Fitting a nanobody to S-adenosylmethionine decarboxylase

A surface that mixes charged groups, aliphatic side chains and exposed backbone poses a chemical problem: a binder must cover the greasy parts while replacing the water it strips from the polar ones. The site considered here, on S-adenosylmethionine decarboxylase from Flavobacteriaceae, was such a surface, and the binder was a nanobody. All structures and binding effects were computed with a model rather than measured.

Target sequence: MKKNNEKYIALKAEMFHFDTWLSTTNTDQLKHELETLLIDSGFNIVNFIEHNFPIKGYTAVWLLAESHLAIHTFPDQEKTYLQISSCNENKLAVLKQKIKIT

Starting nanobody: QVQLQESGGGLVQAGGSLRLSCAASGRTSIIFIMGWFRQAPGKEREFVAAVRWLTSDTYNADSVKGRFTISRDNAKNTVSLQMNSLKPEDTAVYYCAANTDYSTDADEIDYWGQGTQVTVSS

Folding the sequences together gives this model.
């Protein structure tokens, strides 16, 4: 793929972030709903890793084509931390709206 | 498969209170939202209240806002509807509902309970 006399334009590297607390620590529910939200927001899931820490909780990370989403559960407190970073502001905005729907 | 079982219906005088409960069983991890609809004779099912599993956010129909409170118990996959200041107009069969997306349109609900009768007398 070549274009005559055109320079490659450097794309601006920007990252957008969102974090929130979720009210469930059920790992199967977290996986199913978050995967659905990611797909419905237009993210492409490239890989997934997870781990259960006895007593302490569950950690999972979705590797996305342009970013990642991570969760950490705190079962004693019935809450889960969610964090996502993405270079795609529009997809992130859609995800944020779906999580915060009232 | 998800199964929903309601309980707590009955007869109550106007101004009284009643608490409905709905237990979900089976593949409950696919549920995004649970809630209640109601159907009076000769009317379509109408949305009453719902709670979202992921965030605990609640949604109430305008006709019951301030009078009904939905709550959940994550450990038991159970939702409850506390109904206060009941009116004869609240008389209906109340259906527990669960959905695998966020829609609260009756036509798009994936799972229904069998219903429990609530009758509010004058």
């Amino acid at each position: 793929m070549k274009k005559n006399n055109e320079k490659y334009i450097a794309l601006k590297a920007e990252m957008f972030h969102f974090d929130t607390w979720l009210s469930t620590t059920n790992t199967d529910q977290l996986k199913h709903e978050l995967e659905t939200l990611l797909i419905d927001s237009g993210f492409n899931i490239v890989n997934f890793i997870e781990h259960n820490f006895p007593i302490k909780g569950y950690t999972a990370v979705w590797l996305l084509a342009e970013s990642h989403l991570a969760i950490h559960t705190f079962p004693d407190q019935e809450k889960t931390y969610l964090q996502i970073s993405s270079c795609n502001e529009n997809k992130l905005a859609v995800l944020k709206q779906k999580i915060k729907i009232t | 498969q998800v199964q929903l079982q309601e309980s707590g219906g009955g007869l109550v005088q106007a101004g009284g209170s009643l608490r409905l409960s709905c237990a979900a069983s089976g593949r409950t991890s696919i549920i995004f939202i649970m809630g209640w609809f109601r159907q009076a004779p000769g009317k379509e099912r109408e949305f009453v209240a719902a709670v979202r599993w992921l965030t605990s956010d609640t949604y109430n129909a305008d006709s019951v806002k301030g009078r009904f409170t939905i709550s959940r118990d994550n450990a038991k996959n159970t939702v409850s509807l506390q109904m206060n200041s009941l009116k004869p107009e609240d008389t209906a069969v109340y259906y527990c509902a669960a959905n695998t997306d966020y829609s609260t349109d009756a036509d798009e609900i994936d799972y229904w309970g069998q219903g429990t009768q609530v009758t509010v007398s004058s």

Numbering is sequential along each chain and follows no antibody scheme. Every edit was made in the binder and judged against the parent, the best design up to that point.

In trial 1, the R52Y mutant was predicted to bind far less avidly than the parent. In CDR2, R52 had formed a salt bridge with target E33 and hydrogen bonds to the backbone of target K98 and I99. The mutant could not be placed reliably on the target, probably because a neutral phenol cannot replace the charge and multiple donors of arginine.

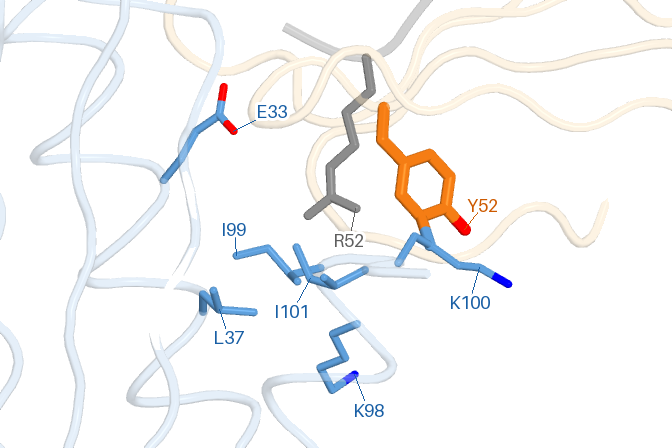
R52Y with target E33, L37 and K98 to I101, showing the old side chain in gray, the new in orange and target residues in blue. In every panel, a dashed line is a polar contact in that particular model; the discussion ignores those that don't recur across predictions.

The computed verdict on T55N, in trial 2, was reduced binding. The backbone of binder T55 had hydrogen-bonded to target S23. Asparagine offers the same backbone groups, and with no dependable pose for the variant, the contacts left the loss unexplained.

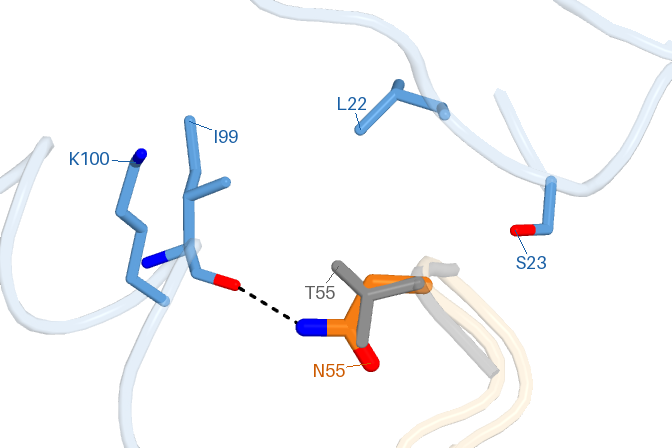
T55N with target L22, S23, I99 and K100.

For S29D, in trial 3, the prediction left binding essentially unaffected. Serine in this CDR1 position lay against target D28 and Q29, whereas aspartate touched only D28. Bringing two acids together apparently cost little, but the parent was retained.

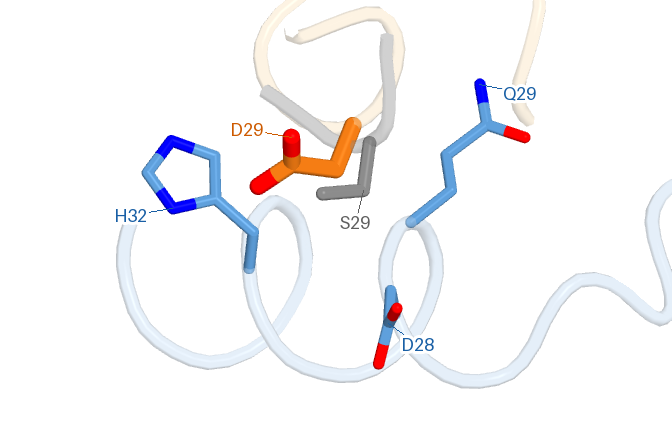
S29D with target D28, Q29 and H32.

In trial 4, variant Y59K behaved in the model as a greatly improved binder and became the parent. The CDR2 tyrosine had rested on target I101 and hydrogen-bonded to its backbone. Lysine lay along both I101 and the target's terminal T102, bonding to the backbone of the latter. A flexible chain may have fitted this terminus better than a rigid ring.

Other contacts shifted too. Binder L54 reached target I99, binder Y102 switched its hydrogen bond from target E33 to D40, and framework R72 lost its bond to target S23. The gain came despite binder D101 approaching the like charge of target D40.

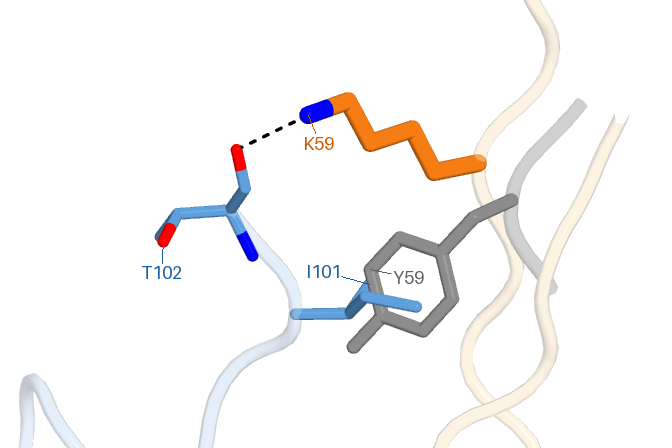
Y59K with target I101 and T102.

Next to the parent, the D57Y variant of trial 5 was expected to bind far worse. Aspartate had only grazed target I101, and tyrosine settled against target K100. However, binder L54 lost target I99 and binder Y102 lost target D40, suggesting that making room for the ring disturbed more valuable contacts.

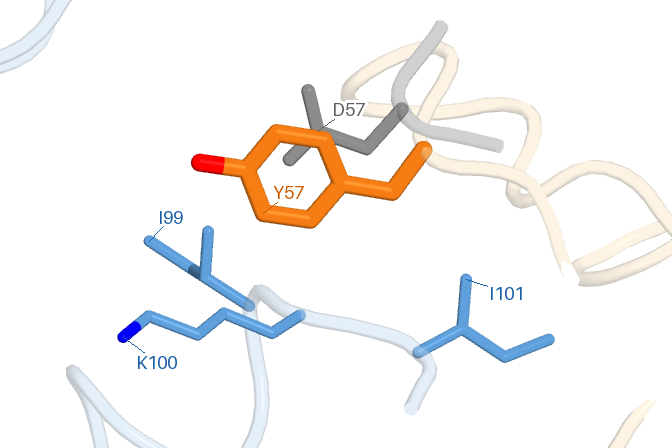
D57Y with target I99, K100 and I101.

Carrying W53T, in trial 6, the binder was predicted to bind better, and the edit was kept. Tryptophan had leaned on target Q29, whereas threonine hydrogen-bonded to it, plausibly a better match for a polar amide. Nearby, the backbone bond to target S23 passed from binder T55 to S56.

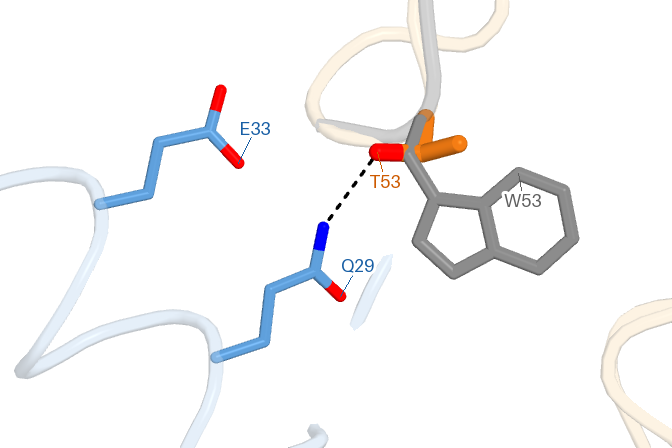
W53T with target Q29 and E33.

In trial 7, the S29L mutant was expected to bind less avidly than the parent. Serine had touched target D28 and Q29, but leucine found no lasting partner. New contacts from binder I30 to target Q29 and from binder R52 to target I101 evidently did not compensate.

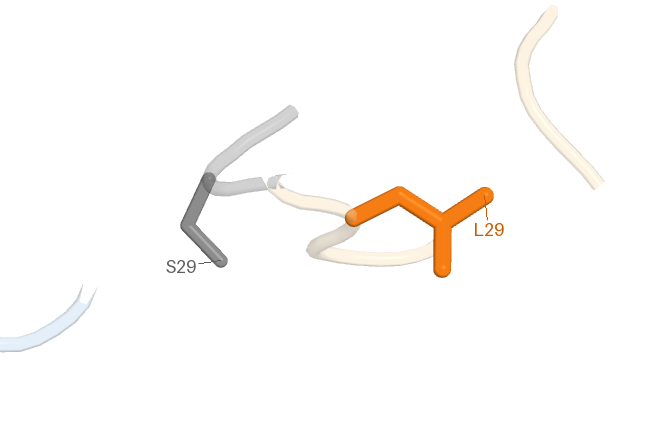
S29L, with the old binder superimposed on the new pose and no target residue near enough to draw.

The computed verdict on A50Y/L54V, in trial 8, was sharply reduced binding. A50 had scarcely reached target I101, while L54 had nestled against target L22, E33 and I99 and paired its backbone with that of target S23. No reliable pose emerged. Tyrosine may have crowded the interface or valine may have fallen short, and the trial could not separate the two.

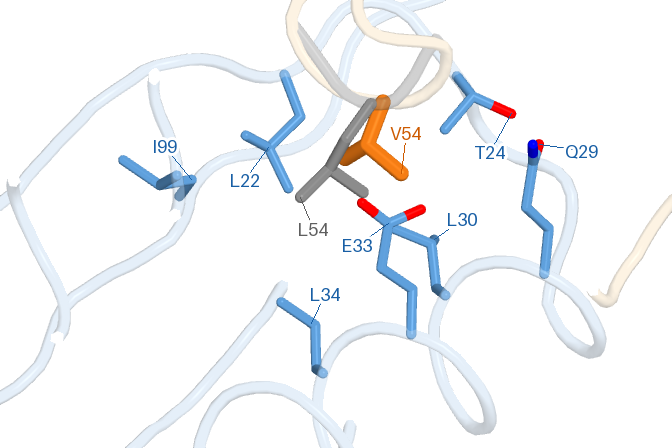
L54V with target L22, T24, Q29, L30, E33, L34 and I99.

For S29T/T55R, in trial 9, the prediction was much poorer binding. In the parent, S29 met target D28 and Q29, and T55 rested on target I99, but the variant's placement was uncertain. A long cation might sit badly beside that isoleucine, although a contribution from S29T could not be excluded.

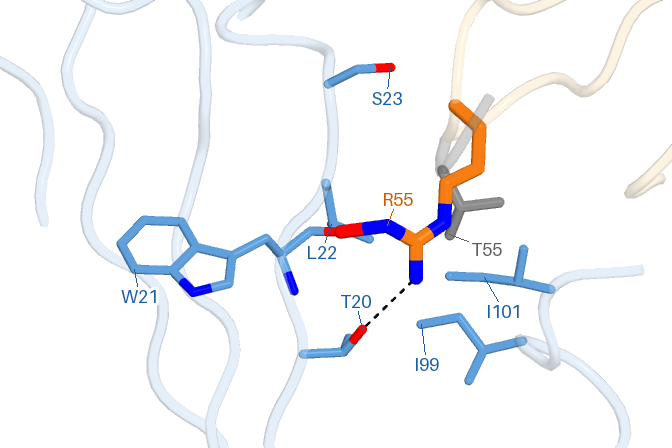
T55R with target T20 to S23, I99 and I101.

In trial 10, variant T53L/K59Y behaved in the model as a severely compromised binder. Leucine, lacking a hydroxyl, lost the hydrogen bond to target Q29 and only brushed that residue and target T24. Tyrosine touched target T102 but gave up the bond to its backbone and the contact with target I101. Binder L54 also lost target I99. Either edit could have caused the decline.

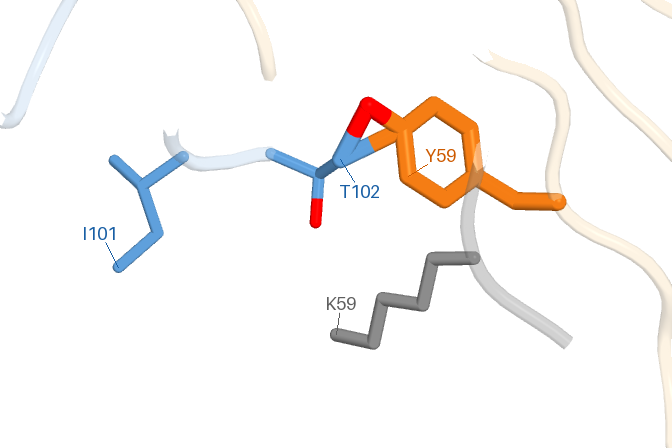
K59Y with target I101 and T102.

Next to the parent, the K59I variant of trial 11 was predicted to bind about equally well, and lysine stayed. Isoleucine covered target I101 and T102 without a charge or the hydrogen bond to T102. The earlier advantage of lysine therefore probably owed more to its aliphatic chain than to its amino group.

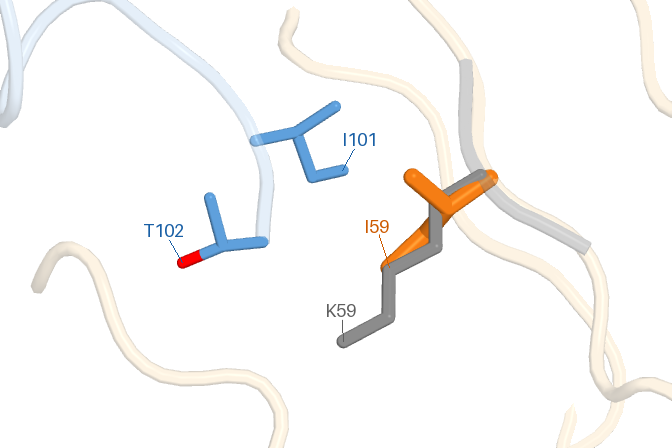
K59I with target I101 and T102.

Carrying A50F, in trial 12, the binder was expected to bind far worse than the parent. Phenylalanine pressed on target I101, which alanine had hardly touched, but binder K59 lost its hold on target T102 and binder Y102 its hydrogen bond to target D40. As with D57Y, added bulk seemed to buy a local contact at the expense of the wider fit.

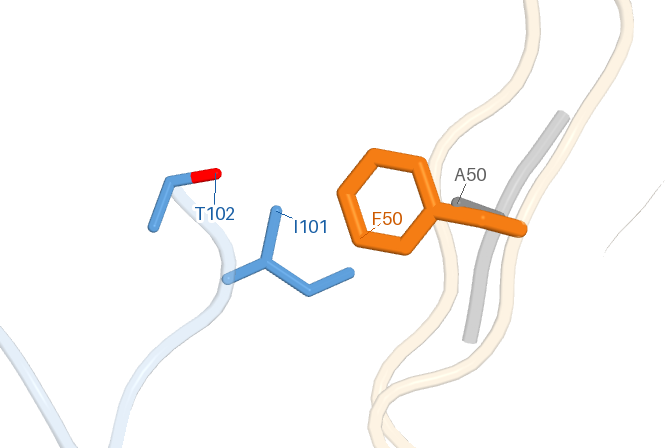
A50F with target I101 and T102.

In trial 13, the S29N mutant was predicted to bind much as the parent did, and it was not adopted. Asparagine, another small polar residue, preserved the contacts of serine with target D28 and Q29 and added none.

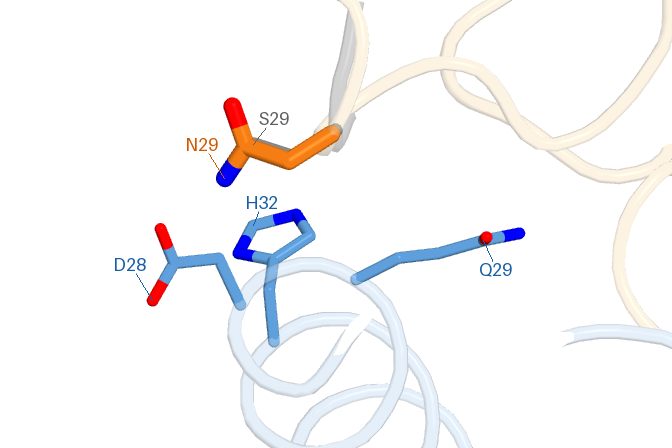
S29N with target D28, Q29 and H32.

The computed verdict on L54Q, in trial 14, was greatly reduced binding. Leucine had fitted among target L22, E33 and I99, and glutamine yielded no trustworthy pose. Burying an amide beside aliphatic groups costs hydration with little return, which suggested that this position needed a hydrophobic side chain.

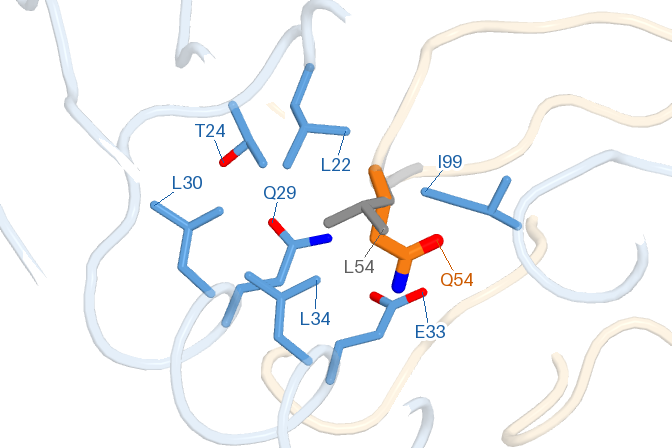
L54Q, superimposed on the earlier design's pose, with target L22, T24, Q29, L30, E33, L34 and I99.

For D57N/Y102W, in trial 15, the prediction was poorer binding. Asparagine made fuller contact with target K100 than aspartate had. In CDR3, tryptophan retained the contacts of tyrosine with target L37 and K98 and a hydrogen bond to target D40, while also reaching target E33 and T36. These contacts did not explain the decline, and neither edit was tested alone.

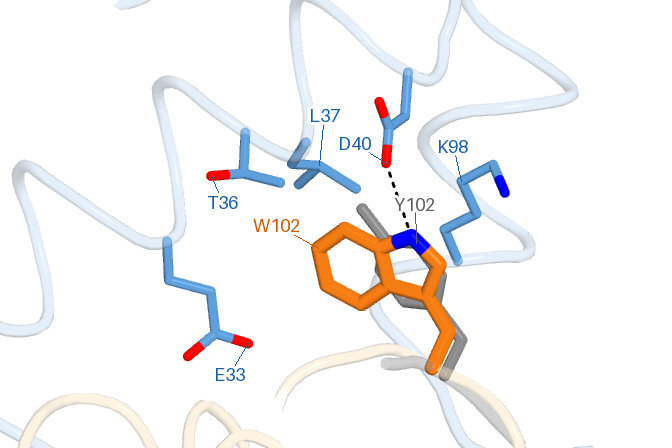
Y102W with target E33, T36, L37, D40 and K98.

In trial 16, variant S29F/S56D behaved in the model as an improved binder and became the parent. Phenylalanine kept target D28 and Q29 and added H32, so a flat ring may have suited this helix where leucine had not. Aspartate preserved the hydrogen bonds of serine to target S23 and also packed against it, while binder L54 gained a further backbone bond there. The credit could belong to either edit or both.

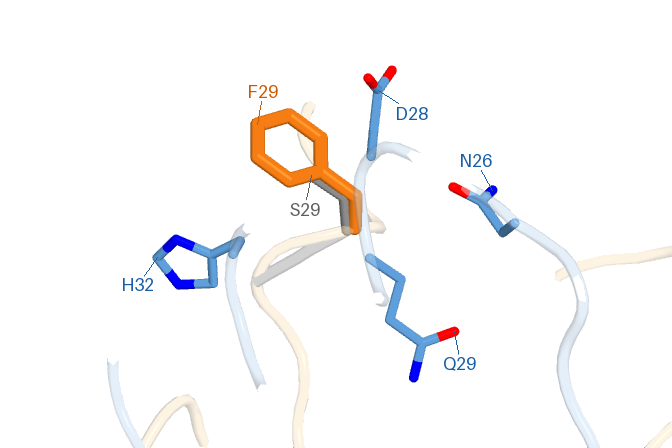
S29F with target N26, D28, Q29 and H32.

Next to the parent, the T53Y/K59L variant of trial 17 was expected to bind worse. Tyrosine replaced the hydrogen bond to target Q29 with simple contact, and leucine covered target I101 and T102 without bonding to the backbone. Binder L54 and D56 each gave up backbone bonding to target S23, though binder T55 regained it. The tolerance of K59I made T53Y the likelier cause, but this was not isolated.

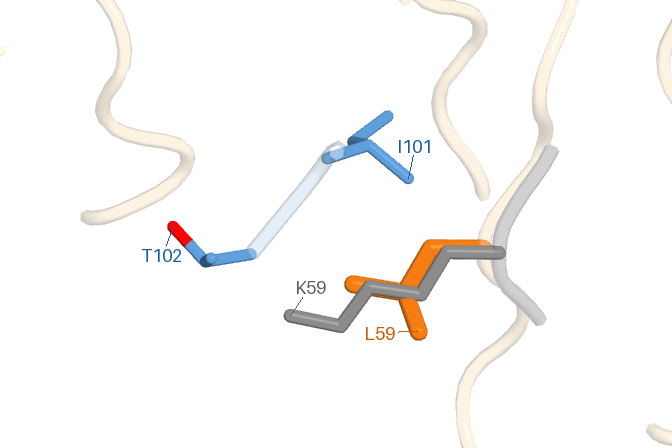
K59L with target I101 and T102.

The best design overall was that of trial 16, carrying S29F/W53T/S56D/Y59K. It was predicted to bind far better than the starting nanobody, with a confidently modelled interface.

Final sequence: QVQLQESGGGLVQAGGSLRLSCAASGRTFIIFIMGWFRQAPGKEREFVAAVRTLTDDTKNADSVKGRFTISRDNAKNTVSLQMNSLKPEDTAVYYCAANTDYSTDADEIDYWGQGTQVTVSS

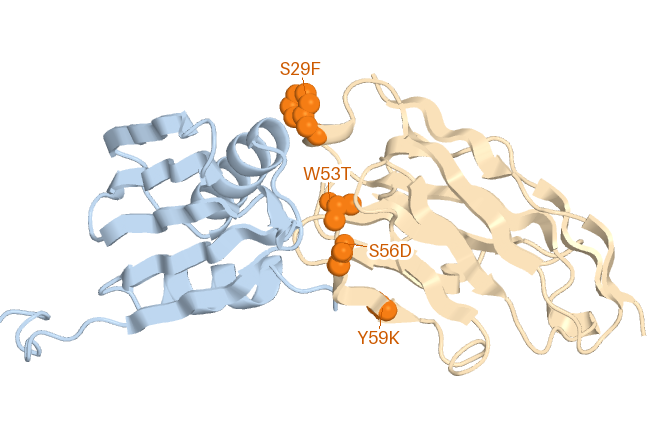
The final complex, with the target pale blue, the binder pale orange and the side chains changed from the start as orange spheres.

Against this target, the predictions favored an interface centred on the binder's CDR2. They favored arginine at 52 to engage target E33 and the backbone of K98 and I99, leucine at 54 against target L22 and I99, and a small hydrogen-bonding residue at 53 facing target Q29. At 59, lysine or isoleucine lying along target I101 and T102 was preferred to tyrosine. Phenylalanine at 29 and aspartate at 56, meeting target H32 and S23 respectively, were favored as a pair, while binder Y102 covered target L37, D40 and K98. The predictions argued against aromatic bulk at binder positions 50, 52 and 57, a polar amide at 54 or 55, and leucine at 29.